Substitutions in a nanobody designed against an antibiotic biosynthesis monooxygenase

The target is an antibiotic biosynthesis monooxygenase from Actinomycetota, or possibly one domain of it: MSQIAVVAKLVAAEGKREELRERLTEHFSRVEQEEGTLVFSWQVDFRDPDAFWAYEVYANREALAAHAEWAAAAVEEMAGLLASPPEVSFCRPMMAKGLPE

The starting binder is a nanobody of 117 residues: QVQLVESGGGLVQPGGSLRLSCAASRSYFYLADLGWYRQAPGKERESVASHSSGGRTNYADSVKGRFTISRDNAKNTVYLQMNSLKPEDTAVYYCTTRLVWEEELSWGQGTQVTVSS

The site on the target combines a helix running through Arg61, Glu62, Leu64, Ala65, Ala68 and Glu69, the strand residues Ile4, Val88 and Phe90, and a loop bearing Pro85 and Pro86. Numbering is sequential along each chain and follows no antibody scheme. Every structure and outcome here is a computed prediction, with nothing measured in a laboratory.

In the starting binder, Tyr28, Tyr30 and Leu31 of the CDR1 loop lie against the target helix. Arg56 of CDR2 pairs with target Glu87, while in CDR3 Val100 meets target Phe90 and Trp101 meets target Arg61 and Leu64. Each step makes substitutions in the parent sequence, meaning the best binder so far.

Is this binder improved by p.Tyr28Phe with p.Arg56His? It appears not; predicted binding is far worse. In the parent, Tyr28 rests on target Ala65 and Arg56 forms a salt bridge with target Glu87. Phenylalanine lacks the hydroxyl, and histidine is shorter than arginine and mostly neutral. The variant cannot be placed reliably on the target, so contacts do not show which change matters.

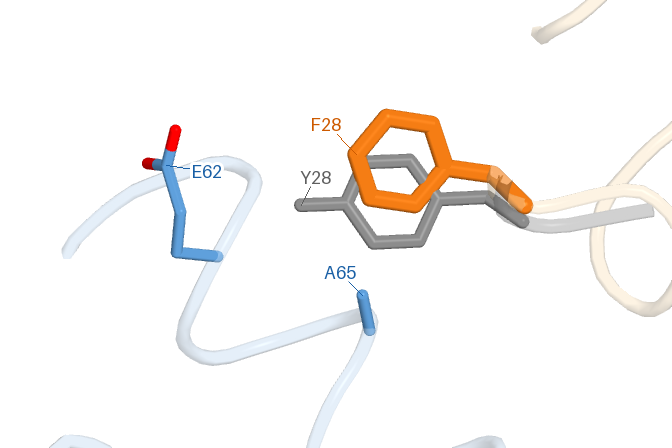
Binder p.Tyr28Phe is laid onto the parent's pose near target Glu62 and Ala65, with the old side chain gray, the new one orange and target residues blue. Dashes in these pictures mark polar contacts in a single prediction; some don't hold up in repeat predictions, and the text doesn't count them.

What would you predict for target engagement after p.Tyr30Ser with p.Leu31Tyr? Probably much weaker engagement, with no dependable pose in the model. Binder Tyr30 covers target Ala65, Ala68 and Glu69, and Leu31 nestles among target Leu64, Ala65, Ala68 and Phe90. Serine may leave nonpolar surface uncovered, or tyrosine may crowd the leucine's niche.

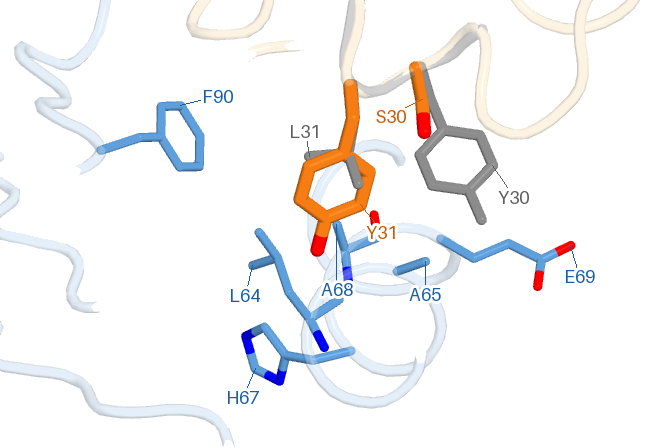
Binder p.Leu31Tyr and p.Tyr30Ser are overlaid on the parent's pose by target Leu64, Ala65, Ala68, Glu69 and Phe90.

Say we put p.Tyr28Met and p.Tyr30Phe into the binder: gain, loss, or no real change in binding? A predicted loss. Met28 still touches target Ala65, and Phe30 still covers target Ala65, Ala68 and Glu69. However, the hydrogen bond from Tyr30 to the Ala65 backbone disappears, as does the salt bridge between binder Arg56 and target Glu87. These losses cannot be separated from the removal of the ring at position 28.

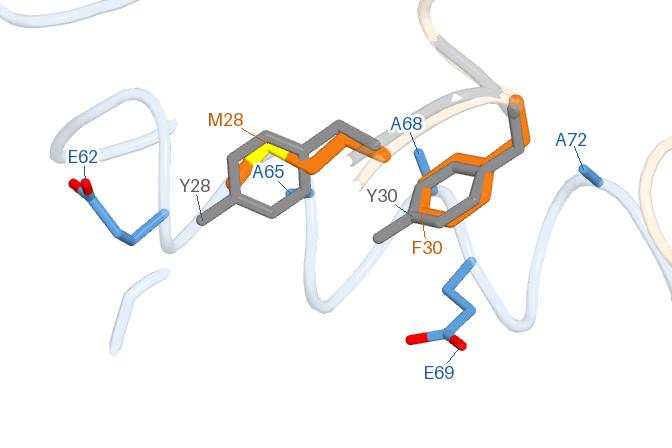
Binder p.Tyr30Phe and p.Tyr28Met appear with target Glu62, Ala65, Ala68, Glu69 and Ala72.

Do p.Tyr28Ile and p.Trp101Tyr improve the binder? It appears not; computed binding falls sharply, and the variant's position is uncertain. The parent sets Tyr28 against target Ala65 and Trp101 against target Arg61 and Leu64. Both replacements are smaller, so they may cover too little of the helix.

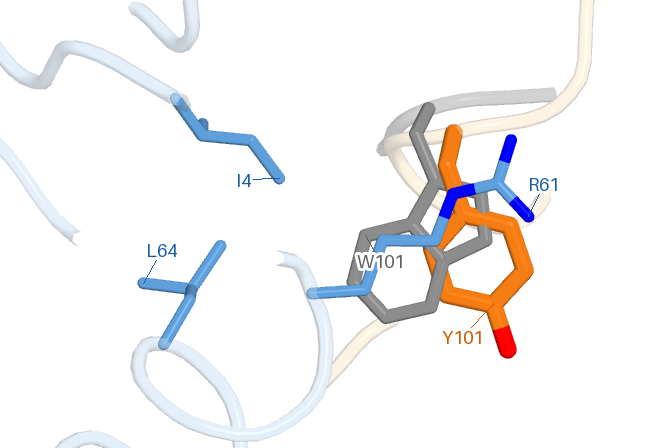
Binder p.Trp101Tyr is overlaid on the parent's pose by target Ile4, Arg61 and Leu64.

What consequence would you expect from p.Tyr28His with p.Tyr30Lys? Much weaker engagement is predicted, without a trustworthy pose. Both parent tyrosines touch target Ala65, and Tyr30 also reaches target Ala68 and Glu69. Lysine might seem a natural partner for that glutamate, but the alanines plausibly suit less polar neighbors than these two.

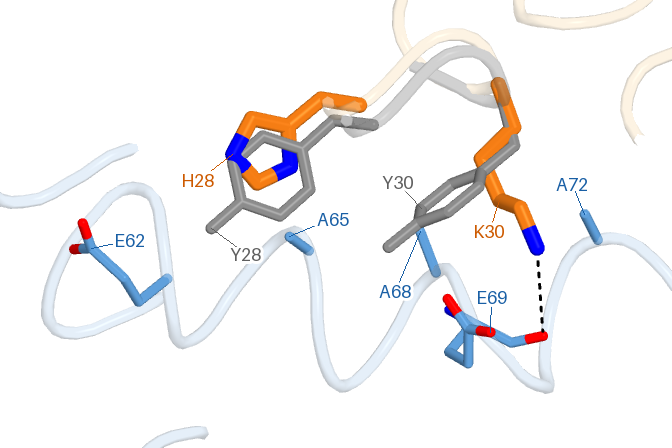
Binder p.Tyr30Lys and p.Tyr28His appear with target Glu62, Ala65, Ala68, Glu69 and Ala72.

Suppose the binder carries p.Leu31Ile and p.Arg56Tyr: gain, loss, or no real change? A large predicted loss, with the new contacts unresolved. Isoleucine branches closer to the backbone than leucine and may fit poorly between the target helix and Phe90. Tyrosine also cannot reproduce the charge pairing of Arg56 with target Glu87, so either substitution could contribute.

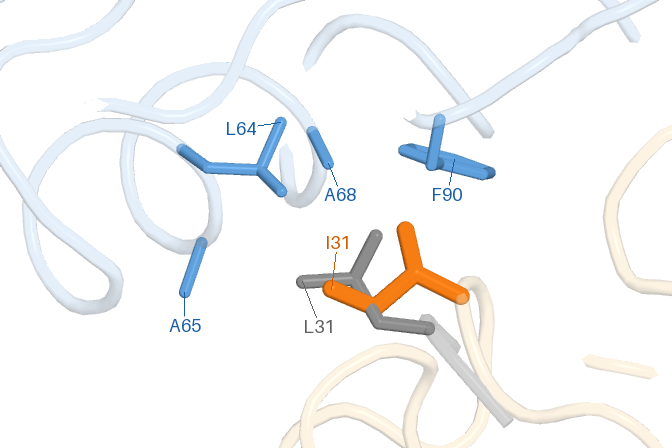
Binder p.Leu31Ile appears among target Leu64, Ala65, Ala68 and Phe90.

Is the binder better with p.Tyr28Asn and p.Gly54Glu? It appears not; modelled binding is far worse, and no clear arrangement emerges. Asparagine puts a small polar group where a ring lay on target Ala65. Binder Gly54 only grazes target Pro86 and Val88, nonpolar residues that would offer a glutamate no countercharge.

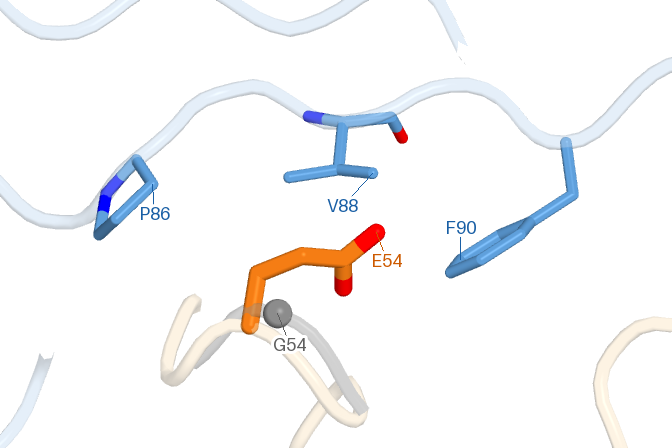
Binder p.Gly54Glu appears near target Pro86, Val88 and Phe90.

How would engagement respond to p.Leu31Trp with p.Trp101Tyr? It is predicted to weaken greatly. In the parent, Leu31 and Trp101 both press on target Leu64. Enlarging the first could cause crowding, and shrinking the second could open a gap, although the variant has no reliable pose to confirm either.

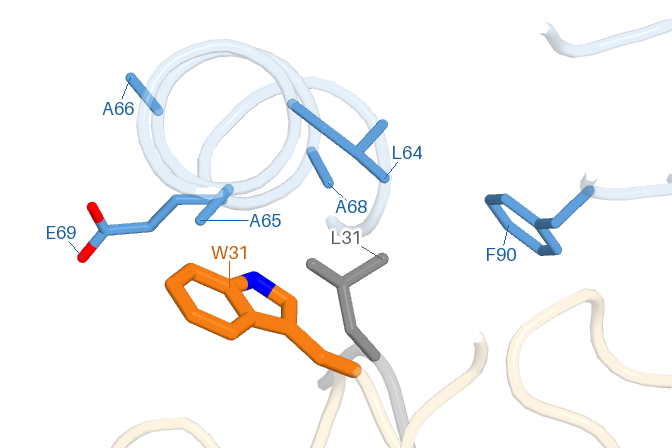
Binder p.Leu31Trp is overlaid on the parent's pose by target Leu64, Ala65, Ala68, Glu69 and Phe90.

Say we introduce p.Tyr28Ile and p.Gly54Asp: does binding rise, fall or hold? It falls steeply in the prediction, leaving the binder's placement in doubt. Again the ring on target Ala65 is removed while an acid arrives near target Pro86 and Val88. Because each acid comes with a Tyr28 substitution, a penalty for the charge remains an inference.

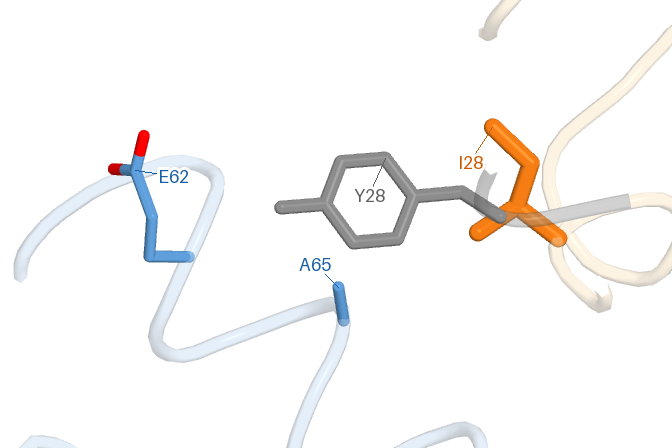
Binder p.Tyr28Ile appears beside target Glu62 and Ala65.

Is the binder improved by p.Trp101Tyr with p.Glu103Thr? It appears not; predicted binding is far worse, with no convincing pose. Binder Glu103 has no consistent contact with the target, whereas Trp101 lies on target Arg61 and Leu64. Losing the broad indole is thus the likelier cause, though Glu103 could matter indirectly through loop shape or charge.

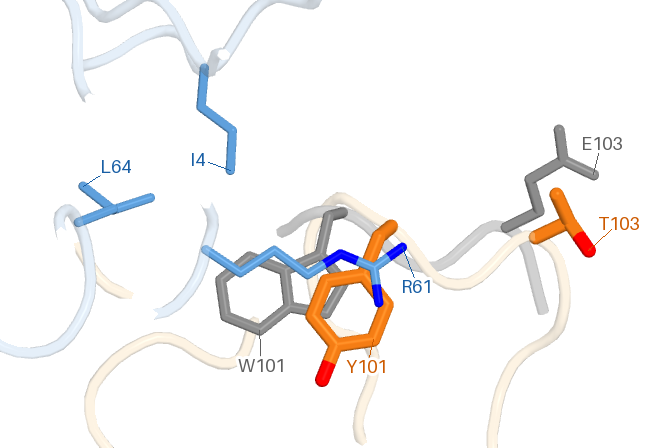
Binder p.Trp101Tyr and p.Glu103Thr are overlaid on the parent's pose by target Ile4, Arg61 and Leu64.

What would you predict for p.Tyr28Leu with p.Val100Thr? Probably weaker engagement, though the computed drop is less severe than in the previous step. Leucine keeps a nonpolar group for target Ala65 but lacks the ring. Threonine resembles valine in shape but brings a hydroxyl toward target Phe90. The new contacts are too uncertain to distinguish these effects.

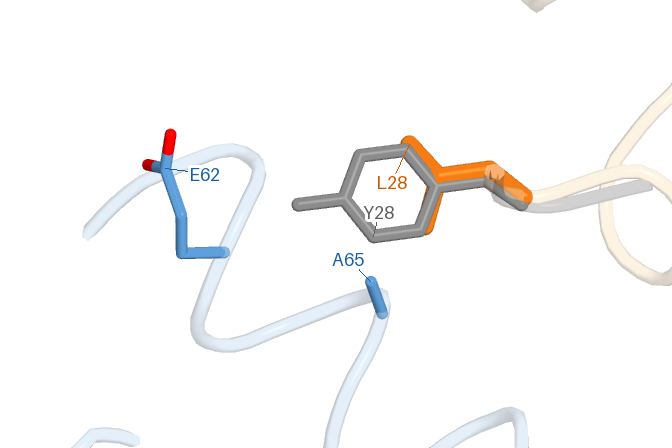
Binder p.Tyr28Leu is overlaid on the parent's pose by target Glu62 and Ala65.

Suppose we make p.Tyr30Ile and p.Gly54Ile: gain, loss, or no real change? A predicted gain, and both substitutions enter the parent sequence. Where Gly54 only brushed target Pro86 and Val88, Ile54 settles against target Val88 and Phe90. Ile30 keeps just the contact with target Ala68, giving up the backbone hydrogen bond to target Ala65. Elsewhere, binder Tyr28 now reaches target Arg61, and binder Arg56 trades its salt bridge for a hydrogen bond to the backbone of target Pro86. The new hydrophobic packing on the strand is a plausible explanation, but neither isoleucine is tested alone.

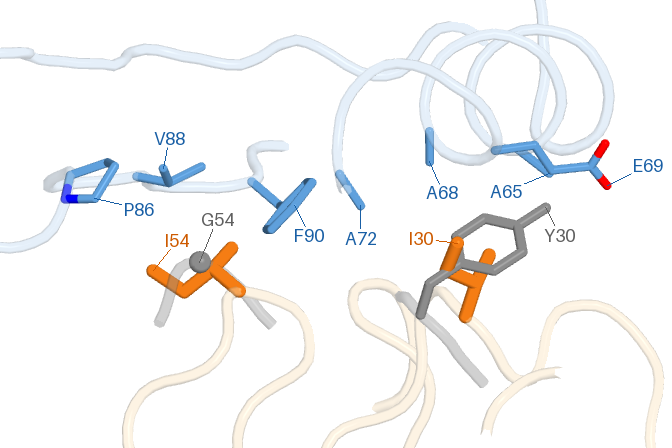
Binder p.Tyr30Ile and p.Gly54Ile appear with target Ala65, Ala68, Glu69, Pro86, Val88 and Phe90.

Is this parent improved by p.Tyr28Asn with p.Val100Ala? It appears not; modelled binding drops greatly, and the pose becomes unreliable. In the parent, Tyr28 spans target Arg61 and Ala65, and Val100 leans on target Phe90. The shorter replacements may fail to reach those surfaces.

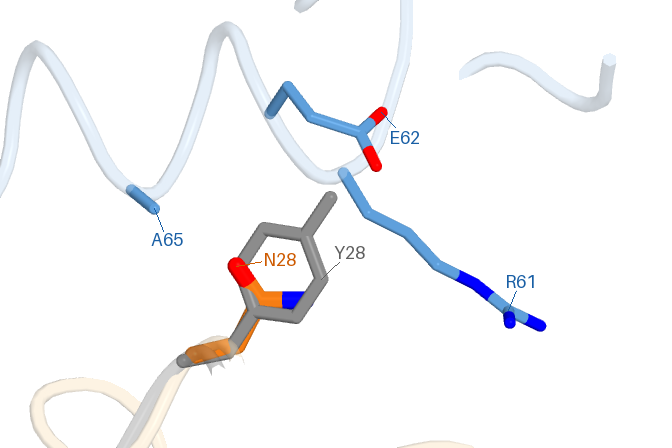
Binder p.Tyr28Asn appears near target Arg61, Glu62 and Ala65.

What follows for engagement from p.Leu31Thr with p.Ser53Trp? It is expected to be much weaker, with no settled position on the target. Threonine offers less nonpolar surface than Leu31 to target Leu64, Ala65 and Ala68. Binder Ser53 only skims target Phe90, but that light contact need not mean there is room for tryptophan.

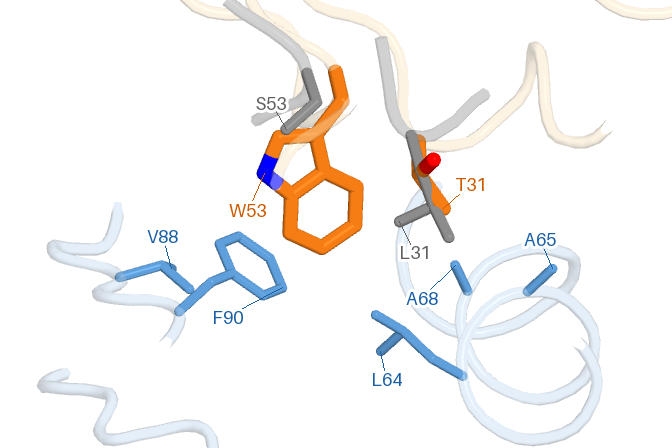
Binder p.Leu31Thr and p.Ser53Trp appear with target Leu64, Ala65, Ala68, Val88 and Phe90.

Say we add p.Tyr28Arg and p.Val100Thr: gain, loss, or no real change? A large predicted loss. Arginine would bring a positive charge to where Tyr28 meets target Arg61 and Ala65, and threonine would add polarity against target Phe90. Both explanations rest on the parent's contacts, since the variant's are uncertain.

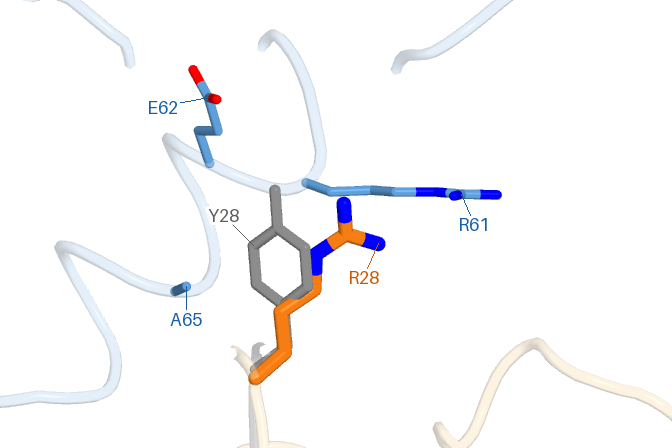
Binder p.Tyr28Arg is overlaid on the parent's pose by target Arg61, Glu62 and Ala65.

Do p.Gly55Ala and p.Arg56His improve the binder? It appears so; predicted binding is better, and both are kept. His56 retains the hydrogen bond to the backbone of target Pro86 and adds packing against target Pro85, in keeping with the way aromatic rings often sit against proline. Binder position 55 has no steady target contact before or after, though alanine might stiffen the loop. The two effects cannot be separated. The same histidine was part of a large predicted loss in the first step, which suggests that its partner substitution or the surrounding sequence matters.

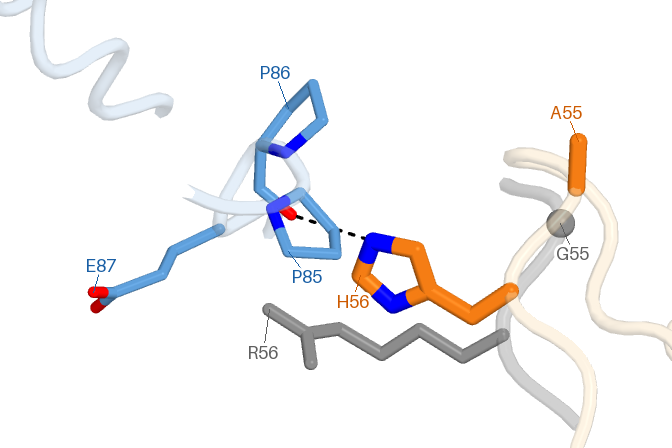
Binder p.Arg56His and p.Gly55Ala appear near target Pro85, Pro86 and Glu87.

The best design overall carries p.Tyr30Ile, p.Gly54Ile, p.Gly55Ala and p.Arg56His: QVQLVESGGGLVQPGGSLRLSCAASRSYFILADLGWYRQAPGKERESVASHSSIAHTNYADSVKGRFTISRDNAKNTVYLQMNSLKPEDTAVYYCTTRLVWEEELSWGQGTQVTVSS

Its predicted binding is far better than that of the starting nanobody, although confidence in the modelled interface is only moderate.

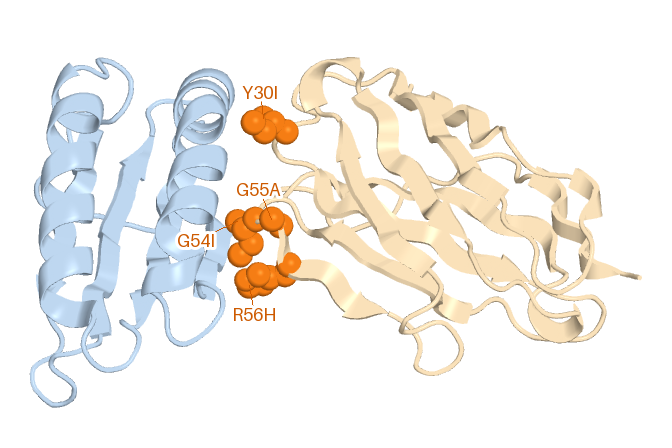
The whole final complex shows the target in pale blue and the binder in pale orange, with side chains that differ from the start as orange spheres.

Against this target, the predictions favor aromatic and nonpolar side chains spread across the helix, strands and proline loop. On the helix, they favor binder Tyr28 against target Arg61, Glu62 and Ala65, and binder Leu31 against target Leu64, Ala65 and Ala68. In CDR3, they favor nonpolar Val100 on target Phe90 and the broad ring of Trp101 on target Ile4 and Arg61. Every variant altering one of these four binder residues fares worse, even with a conservative replacement, although each carries two substitutions.

The predicted gains come with Ile30 on target Ala68 together with Ile54 on target Val88 and Phe90, and then His56 at target Pro85 and Pro86 together with Ala55. Neither the starting salt bridge to target Glu87 nor the hydrogen bond to target Ala65 appears essential. With the same caution about paired changes, the predictions argue against acids at binder position 54, serine or lysine at 30, tryptophan at 53, smaller or more polar residues at 100, and giving up Tyr28, Leu31 or Trp101.